# Editing an antibody Fv against ribosomal protein bS16

The target is small ribosomal subunit protein bS16 from unclassified Deltaproteobacteria.

Target sequence: MATCIRLARCGMRNQPHFRVVVADSRRPVSGKFIEVIGSYNPRSADKKLSINKERFDHWKKNGACLSRTISELITNS

Starting heavy (HC) and light (LC) variable domains, each numbered sequentially: VH: QVQLQESGPGLVKPSETLSLTCAVSGYSIDGGRFWGWIRQPPGKGLEWIGSINAYGITYYNPSLKSRVTISVDTSKNQFSLKLSSVTAADTAVYYCAGLDLLQPGNANWGQGTLVTVSS VL: QSVLTQPPSVSAAPGQKVTISCSGSSSNLGWNFVSWYQQLPGTAPKLLIYDNSNRPSGIPDRFSGSKSGTSATLGITGLQTGDEADYYCGTAWYSNNGVFGGGTKLEIK

Folding the sequences together gives this model.
Amino acid sequence: MATCIRLARCGMRNQPHFRVVVADSRRPVSGKFIEVIGSYNPRSADKKLSINKERFDHWKKNGACLSRTISELITNS
Amino acid sequence: QVQLQESGPGLVKPSETLSLTCAVSGYSIDGGRFWGWIRQPPGKGLEWIGSINAYGITYYNPSLKSRVTISVDTSKNQFSLKLSSVTAADTAVYYCAGLDLLQPGNANWGQGTLVTVSS
Amino acid sequence: QSVLTQPPSVSAAPGQKVTISCSGSSSNLGWNFVSWYQQLPGTAPKLLIYDNSNRPSGIPDRFSGSKSGTSATLGITGLQTGDEADYYCGTAWYSNNGVFGGGTKLEIK
Repeated sequence: MATCIRLARCGMRNQPHFRVVVADSRRPVSGKFIEVIGSYNPRSADKKLSINKERFDHWKKNGACLSRTISELITNS
Repeated sequence: QVQLQESGPGLVKPSETLSLTCAVSGYSIDGGRFWGWIRQPPGKGLEWIGSINAYGITYYNPSLKSRVTISVDTSKNQFSLKLSSVTAADTAVYYCAGLDLLQPGNANWGQGTLVTVSS
Repeated sequence: QSVLTQPPSVSAAPGQKVTISCSGSSSNLGWNFVSWYQQLPGTAPKLLIYDNSNRPSGIPDRFSGSKSGTSATLGITGLQTGDEADYYCGTAWYSNNGVFGGGTKLEIK
């Protein structure tokens, strides 16, 4: 299974926030997710991105790719 | 409307395997929810046992992992719990539940079933 | 790994307000969303709050939630005798880190 770590939009229409999810990169429209490993709130005054390091490292070790958005958020933090 | 109903034996002997089934109606079990088992010993708090995702991948509470198997039967729209080598400490009300990652306000719990472990 | 910590009980009079705390760690509340559940005597838990502060349809706005870092709070105003129940915080179990708090008994006196 080809896996990707990306953002999934959630929350209310006018106040969106995101989960950091692991998903099958070949099924982008299924609405099915393997795991949630973090949160991202672009409106937070404090820490905007929070990731479970153990799970992130596990999926990276198992060949998960990062979406461009996730790569940029990690690099710019 | 999504509904979940636990079923299985209410009495299990020590050292045997506790086996429960959760029947899901109003939603396809393949539909992307995370399906979980939670238990509550009499007079005590909630304990998460484990879950299974839409890909059939399981996650287990580390304290129970060696004894727990969760599985899905898509043809019956059901998922199940097996807990091996039970003792009196496993006496509890067992709940099944479904969580929708994108719409988590739609979480649904079964009504619960008491399983007593006794000789 | 630790259970989320809640006070064992709280009490208040009808019409007043209470808060119930939930304390966790970086390995659970630090990255994951908190939910709150109400359990009336003899019933299954009912979802009151998800994603830290959101109410499902049918939950009145006198129930509120917040989370900061590794701590979360459930607020209940305008207390009614029907609010007497056990209240649990918990994380979503979309990963291997599902946990619940020990529960808080709310007594209405």

All structures and binding outcomes here are computer predictions, not measurements.

## LC G30N

Does LC G30N make the antibody bind the target better?

Result: No, predicted binding is worse, so the starting design remains the current lead. In CDR-L1, glycine only grazes target S50, and asparagine finds no steady partner. The pose shifts, costing HC D30 and A54 their contacts with target K32, and HC Y55 its contact with target D24. The loop may need glycine's flexibility.

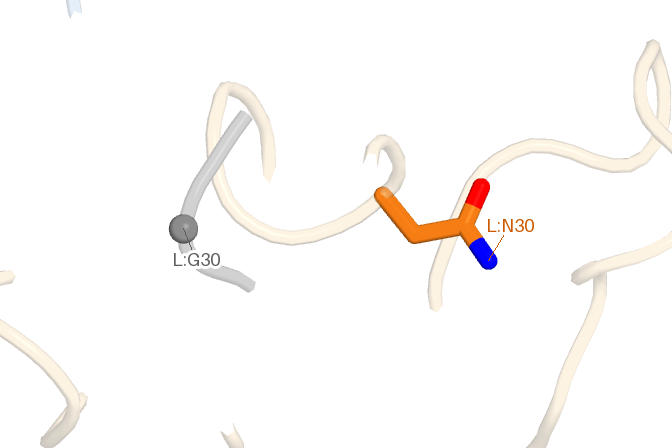
LC G30N, with the old binder laid onto the new pose and no target residue near enough to draw; close-ups show old side chains gray, new ones orange and target residues blue. These views use one predicted model apiece and draw its polar contacts as dashes; the text follows the consensus of the predictions, so the two can differ.

## HC N53W

Does HC N53W reduce affinity for the target?

Result: Yes, predicted affinity falls sharply. This CDR-H2 asparagine hydrogen-bonds to the backbone of target I34. With tryptophan, the complex cannot be modelled reliably, so its contacts are unknown. A bulky ring is probably a poor substitute for a small amide reaching the target's backbone.

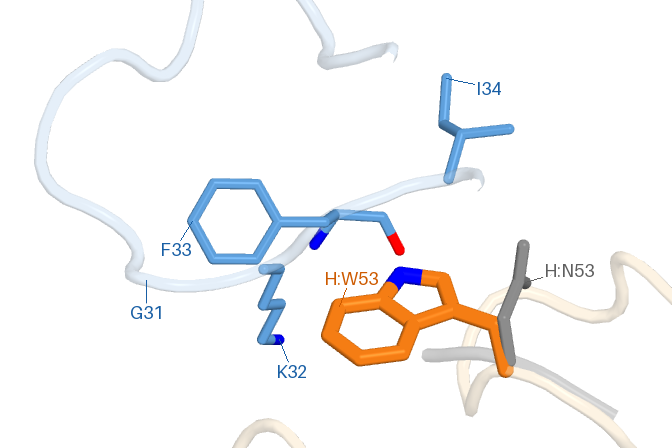
HC N53W laid onto the earlier pose, beside target G31, K32, F33 and I34.

## LC F33P

Does LC F33P compromise recognition of the target?

Result: Yes, predicted recognition suffers badly. The CDR-L1 phenylalanine lies against target H17, R19 and S39, while the proline variant yields no trustworthy pose. Proline removes the aromatic face and constrains the backbone, and either change could matter.

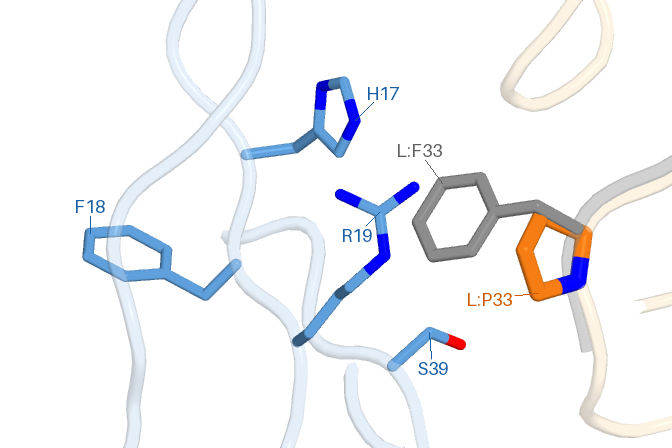
LC F33P laid onto the earlier pose, near target H17, F18, R19 and S39.

## LC A92D

Does LC A92D improve binding?

Result: Yes, predicted binding goes up, and this variant becomes the current lead. Alanine in CDR-L3 has no steady target contact, but aspartate forms a salt bridge with target R19. That strand arginine already pairs with LC D51, and its broad, positively charged tip can serve another carboxylate. The new bridge likely explains the gain.

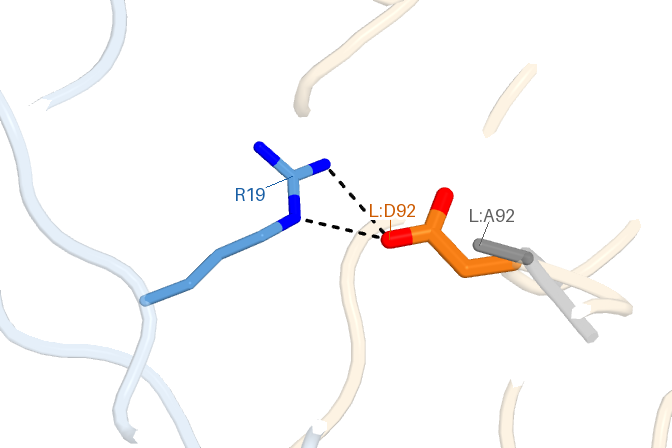
LC A92D beside target R19.

## HC Y55S

Does HC Y55S lower affinity?

Result: Yes, computed affinity drops steeply. From CDR-H2, tyrosine nestles among target M1, D24, K32, F33 and I34, whereas serine holds on to none of them. Both side chains carry a hydroxyl, so the ring's reach and broad surface seem to be what counts.

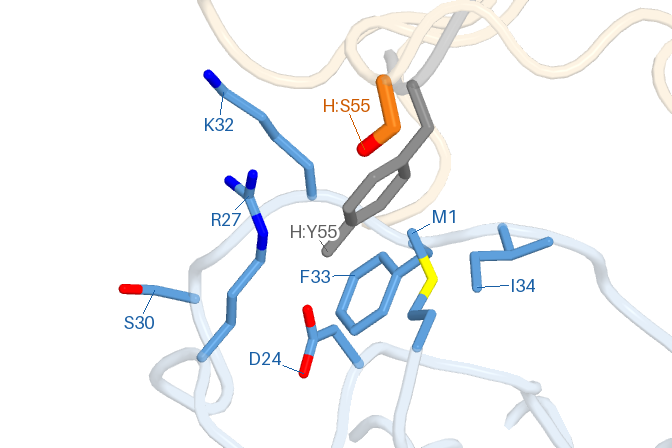
HC Y55S with target M1, D24, R27, S30, K32, F33 and I34.

## HC P104E

Does HC P104E impair recognition?

Result: Yes, modelled recognition is poorer. This CDR-H3 proline just brushes target R19, and glutamate makes no lasting contact. HC L101 also loses target V36, and LC D51 loses target H17. An acid near an arginine does not guarantee a salt bridge, and proline may be holding the loop in a useful shape.

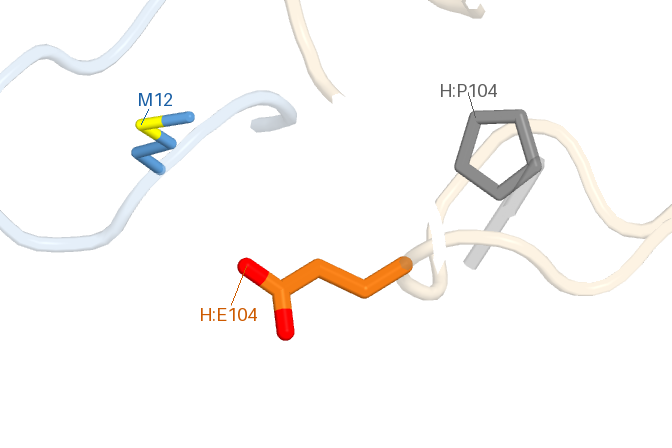
HC P104E near target M12, with the old binder laid onto the new pose.

## LC F33L

Does LC F33L make the antibody bind better?

Result: No, it is predicted to bind far worse. Leucine keeps the contact with target H17 but gives up R19 and S39. Nearby, LC W31 comes away from target V36, I37 and G38. Together with the proline variant, this suggests that the site needs a flat aromatic ring, beyond mere hydrophobicity.

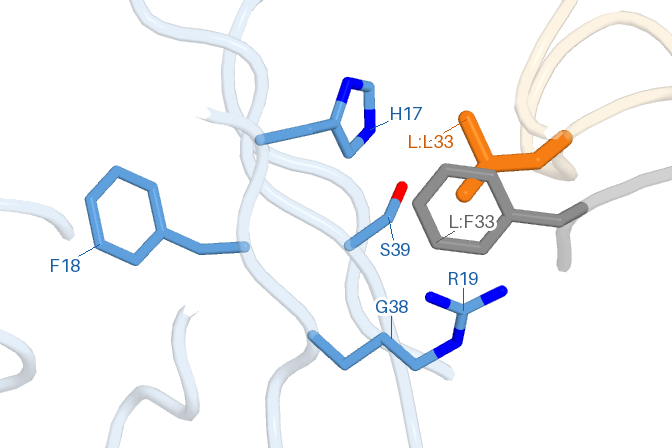
LC F33L with target H17, F18, R19, G38 and S39.

## HC L101Q

Does HC L101Q reduce affinity?

Result: Yes, predicted affinity is much lower. The CDR-H3 leucine rests against target R19, F33 and V36. Glutamine still touches F33 and V36 and has a backbone hydrogen bond to R19, but HC A54, Y55 and Y59 lose contacts along target K32 to I34. A polar amide probably sits uneasily on this greasy patch.

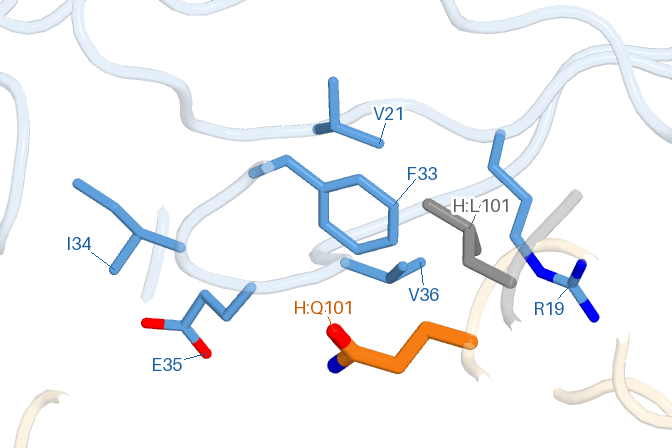
HC L101Q with target R19, V21, F33, I34, E35 and V36.

## HC G31Y

Does HC G31Y compromise recognition?

Result: Yes, recognition is computed to be far weaker. Glycine and tyrosine alike barely reach target K32, so the contacts do not explain the drop. CDR-H1 may need a small or flexible residue here.

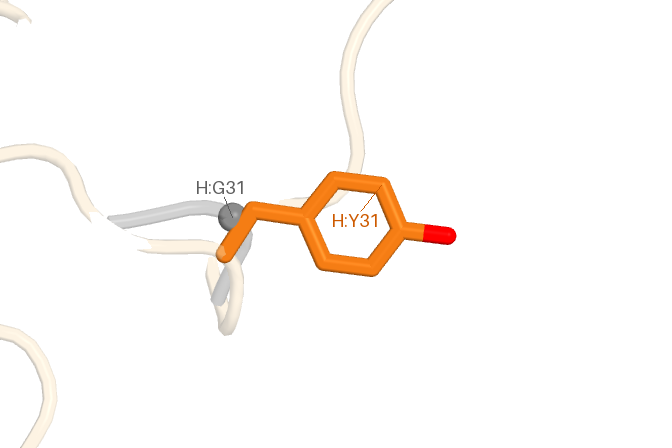
HC G31Y, with no target residue close enough to draw.

## LC W31L

Does LC W31L strengthen binding?

Result: No, predicted binding is much weaker. The CDR-L1 tryptophan spans target V36 to G38 and S50 to N52, while its backbone hydrogen-bonds to target S39. Leucine keeps only the S50 to N52 stretch. It appears too small to bridge both segments.

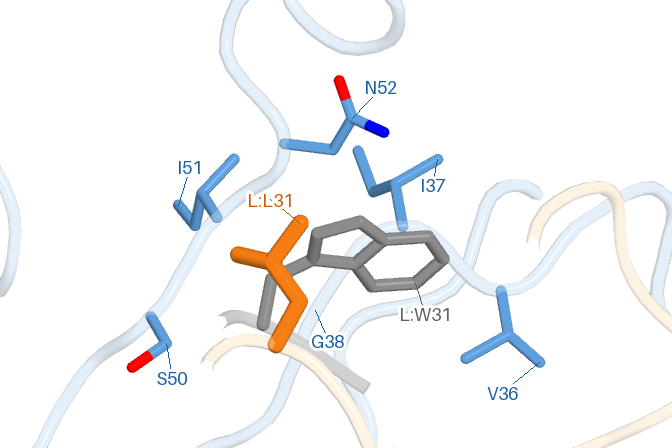
LC W31L with target V36, I37, G38, S50, I51 and N52.

## LC D51F

Does LC D51F cost affinity?

Result: Yes, the predicted loss is large. In CDR-L2, aspartate hydrogen-bonds to target H17 and forms a salt bridge with target R19. Phenylalanine lies against both and reaches target C10 and G11 too, but it can make neither polar bond. The added surface apparently cannot replace the charge pairing.

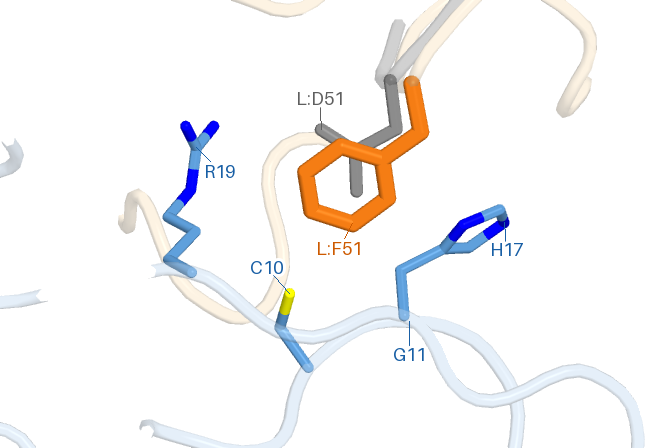
LC D51F with target C10, G11, H17 and R19.

## LC S27Y

Does LC S27Y harm recognition?

Result: Yes, predicted recognition deteriorates greatly. Serine in CDR-L1 hardly touches target N52, while tyrosine leans on target E54 and hydrogen-bonds to it. These contacts look helpful and leave the decline unexplained. A new bond need not make a better design.

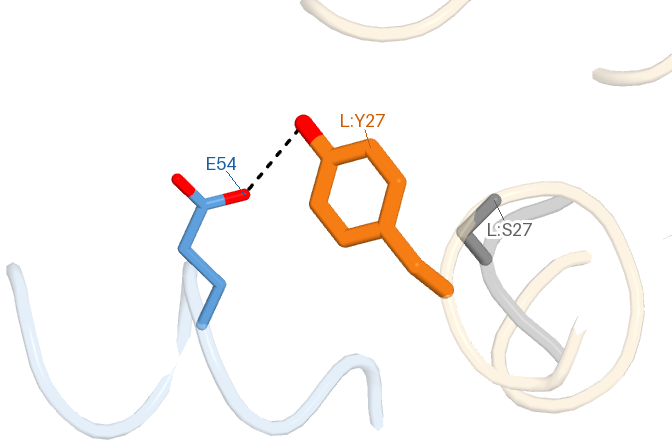
LC S27Y beside target E54.

## HC I29V

Does HC I29V make the antibody bind better?

Result: Yes, modelled binding improves, and the edit joins LC A92D in the current lead. Neither isoleucine nor valine at this CDR-H1 position makes steady contact with the target, yet LC Y94 now settles against target R19. The effect seems indirect, perhaps through a small adjustment in the antibody's own packing.

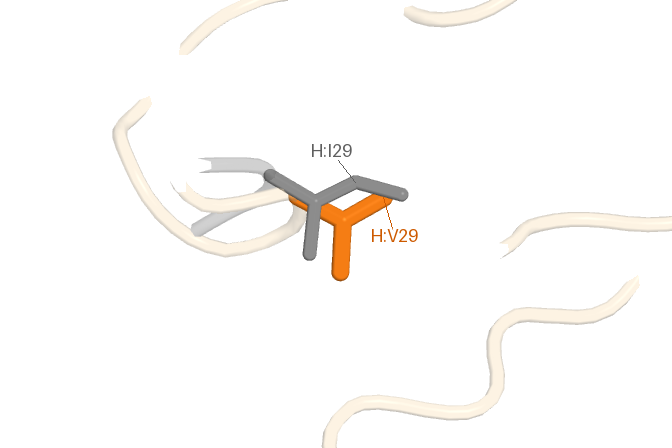
HC I29V, with no target residue within drawing range.

## LC W31G

Does LC W31G reduce affinity?

Result: Yes, expected affinity plunges. Glycine only skims the surface that tryptophan covers, and the backbone hydrogen bond to target S39 disappears. LC Y94 also loses its packing against target R19, and LC S95 against target E35. As with leucine, the likely cause is the missing large ring, which may also steady neighbouring contacts.

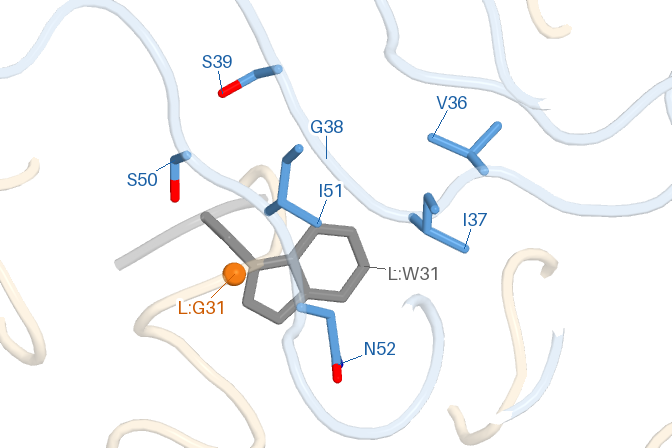
LC W31G with target V36, I37, G38, S39, S50, I51 and N52.

## HC L101V

Does HC L101V compromise recognition?

Result: No, predicted recognition improves, and the current lead takes on this edit too. Valine gives up leucine's packing against target R19 but still has the backbone hydrogen bond to it and sits against target F33 and V36. LC S95 gains a hydrogen bond to target E35. Glutamine makes similar local contacts yet fares far worse, which suggests that this spot prefers a compact, nonpolar side chain.

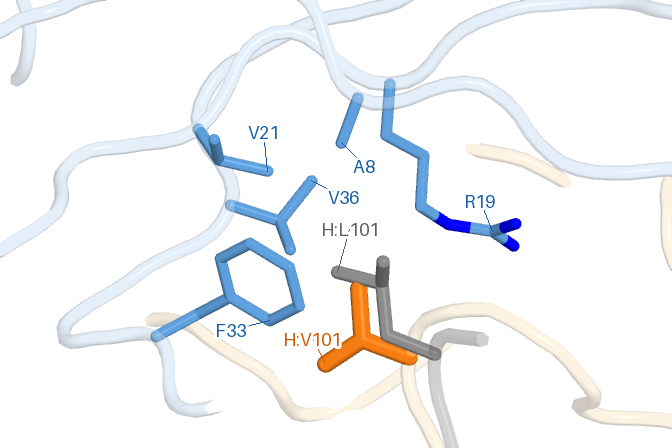
HC L101V with target A8, R19, V21, F33 and V36.

## HC F34W

Does HC F34W improve binding?

Result: No, predicted binding declines, and the edit is not kept. The CDR-H1 phenylalanine meets target F33, whereas tryptophan contacts target I34 and E35 instead. HC L102 gains target C10, LC N96 gains target R55, and LC Y94 hydrogen-bonds to target R19. However, HC V101 loses its packing on target V36, LC Y94 its backbone bond to V36, and LC S95 its hydrogen bond to E35. The larger ring seems to rearrange the interface at a net cost.

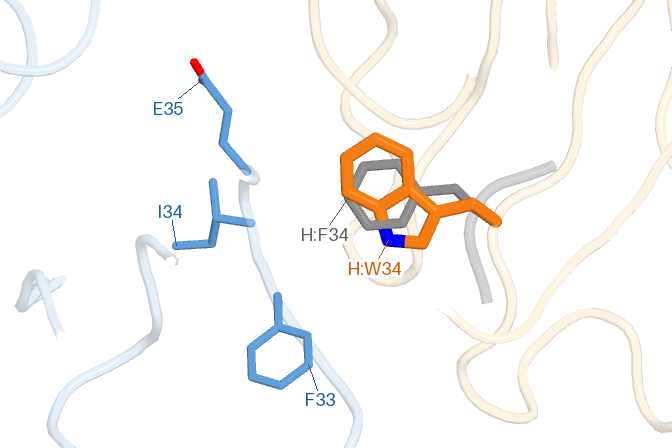
HC F34W with target F33, I34 and E35.

## What the target wants from a binder

The best design combines LC A92D, HC I29V and HC L101V. It is predicted to bind far better than the starting antibody, with a confidently modelled interface.

Final sequences: VH: QVQLQESGPGLVKPSETLSLTCAVSGYSVDGGRFWGWIRQPPGKGLEWIGSINAYGITYYNPSLKSRVTISVDTSKNQFSLKLSSVTAADTAVYYCAGLDVLQPGNANWGQGTLVTVSS VL: QSVLTQPPSVSAAPGQKVTISCSGSSSNLGWNFVSWYQQLPGTAPKLLIYDNSNRPSGIPDRFSGSKSGTSATLGITGLQTGDEADYYCGTDWYSNNGVFGGGTKLEIK

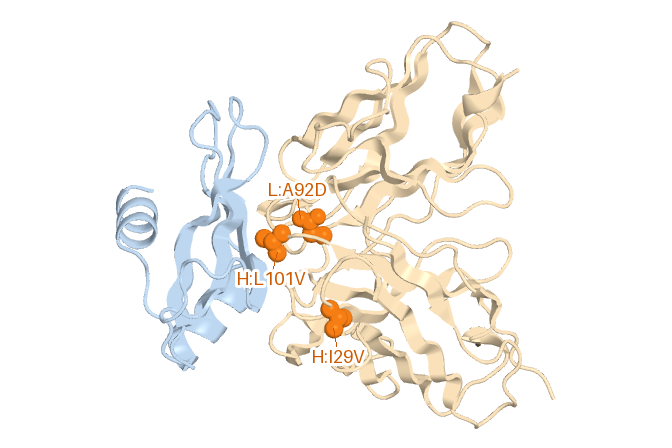
The final complex, with the target pale blue, the binder pale orange and side chains that differ from the start shown as orange spheres.

The predictions favor acids at LC D51 and D92, where they can pair with target R19. They also favor broad aromatic rings: LC F33 against target H17, R19 and S39, LC W31 across target I37, G38 and S50 to N52, and HC Y55 against target M1, D24 and K32 to I34.

Around target F33 and V36, the preference is for nonpolar side chains of the right size, with valine at HC 101 and phenylalanine at HC 34. A small amide at HC N53 suits the backbone of target I34. HC Y59 and LC Y94 and S95 add hydrogen bonds along target I34 to V36, though no variant tests them directly. Away from direct contact, valine is preferred to isoleucine at HC 29.

The predictions argue against shrinking the key aromatics, replacing LC D51 with a hydrophobe, making HC 101 polar, or putting tryptophan at HC 34 or 53. They also favor leaving LC S27, LC G30, HC G31 and HC P104 alone, since the larger replacement tried at each lowers predicted binding even though the original scarcely touches the target.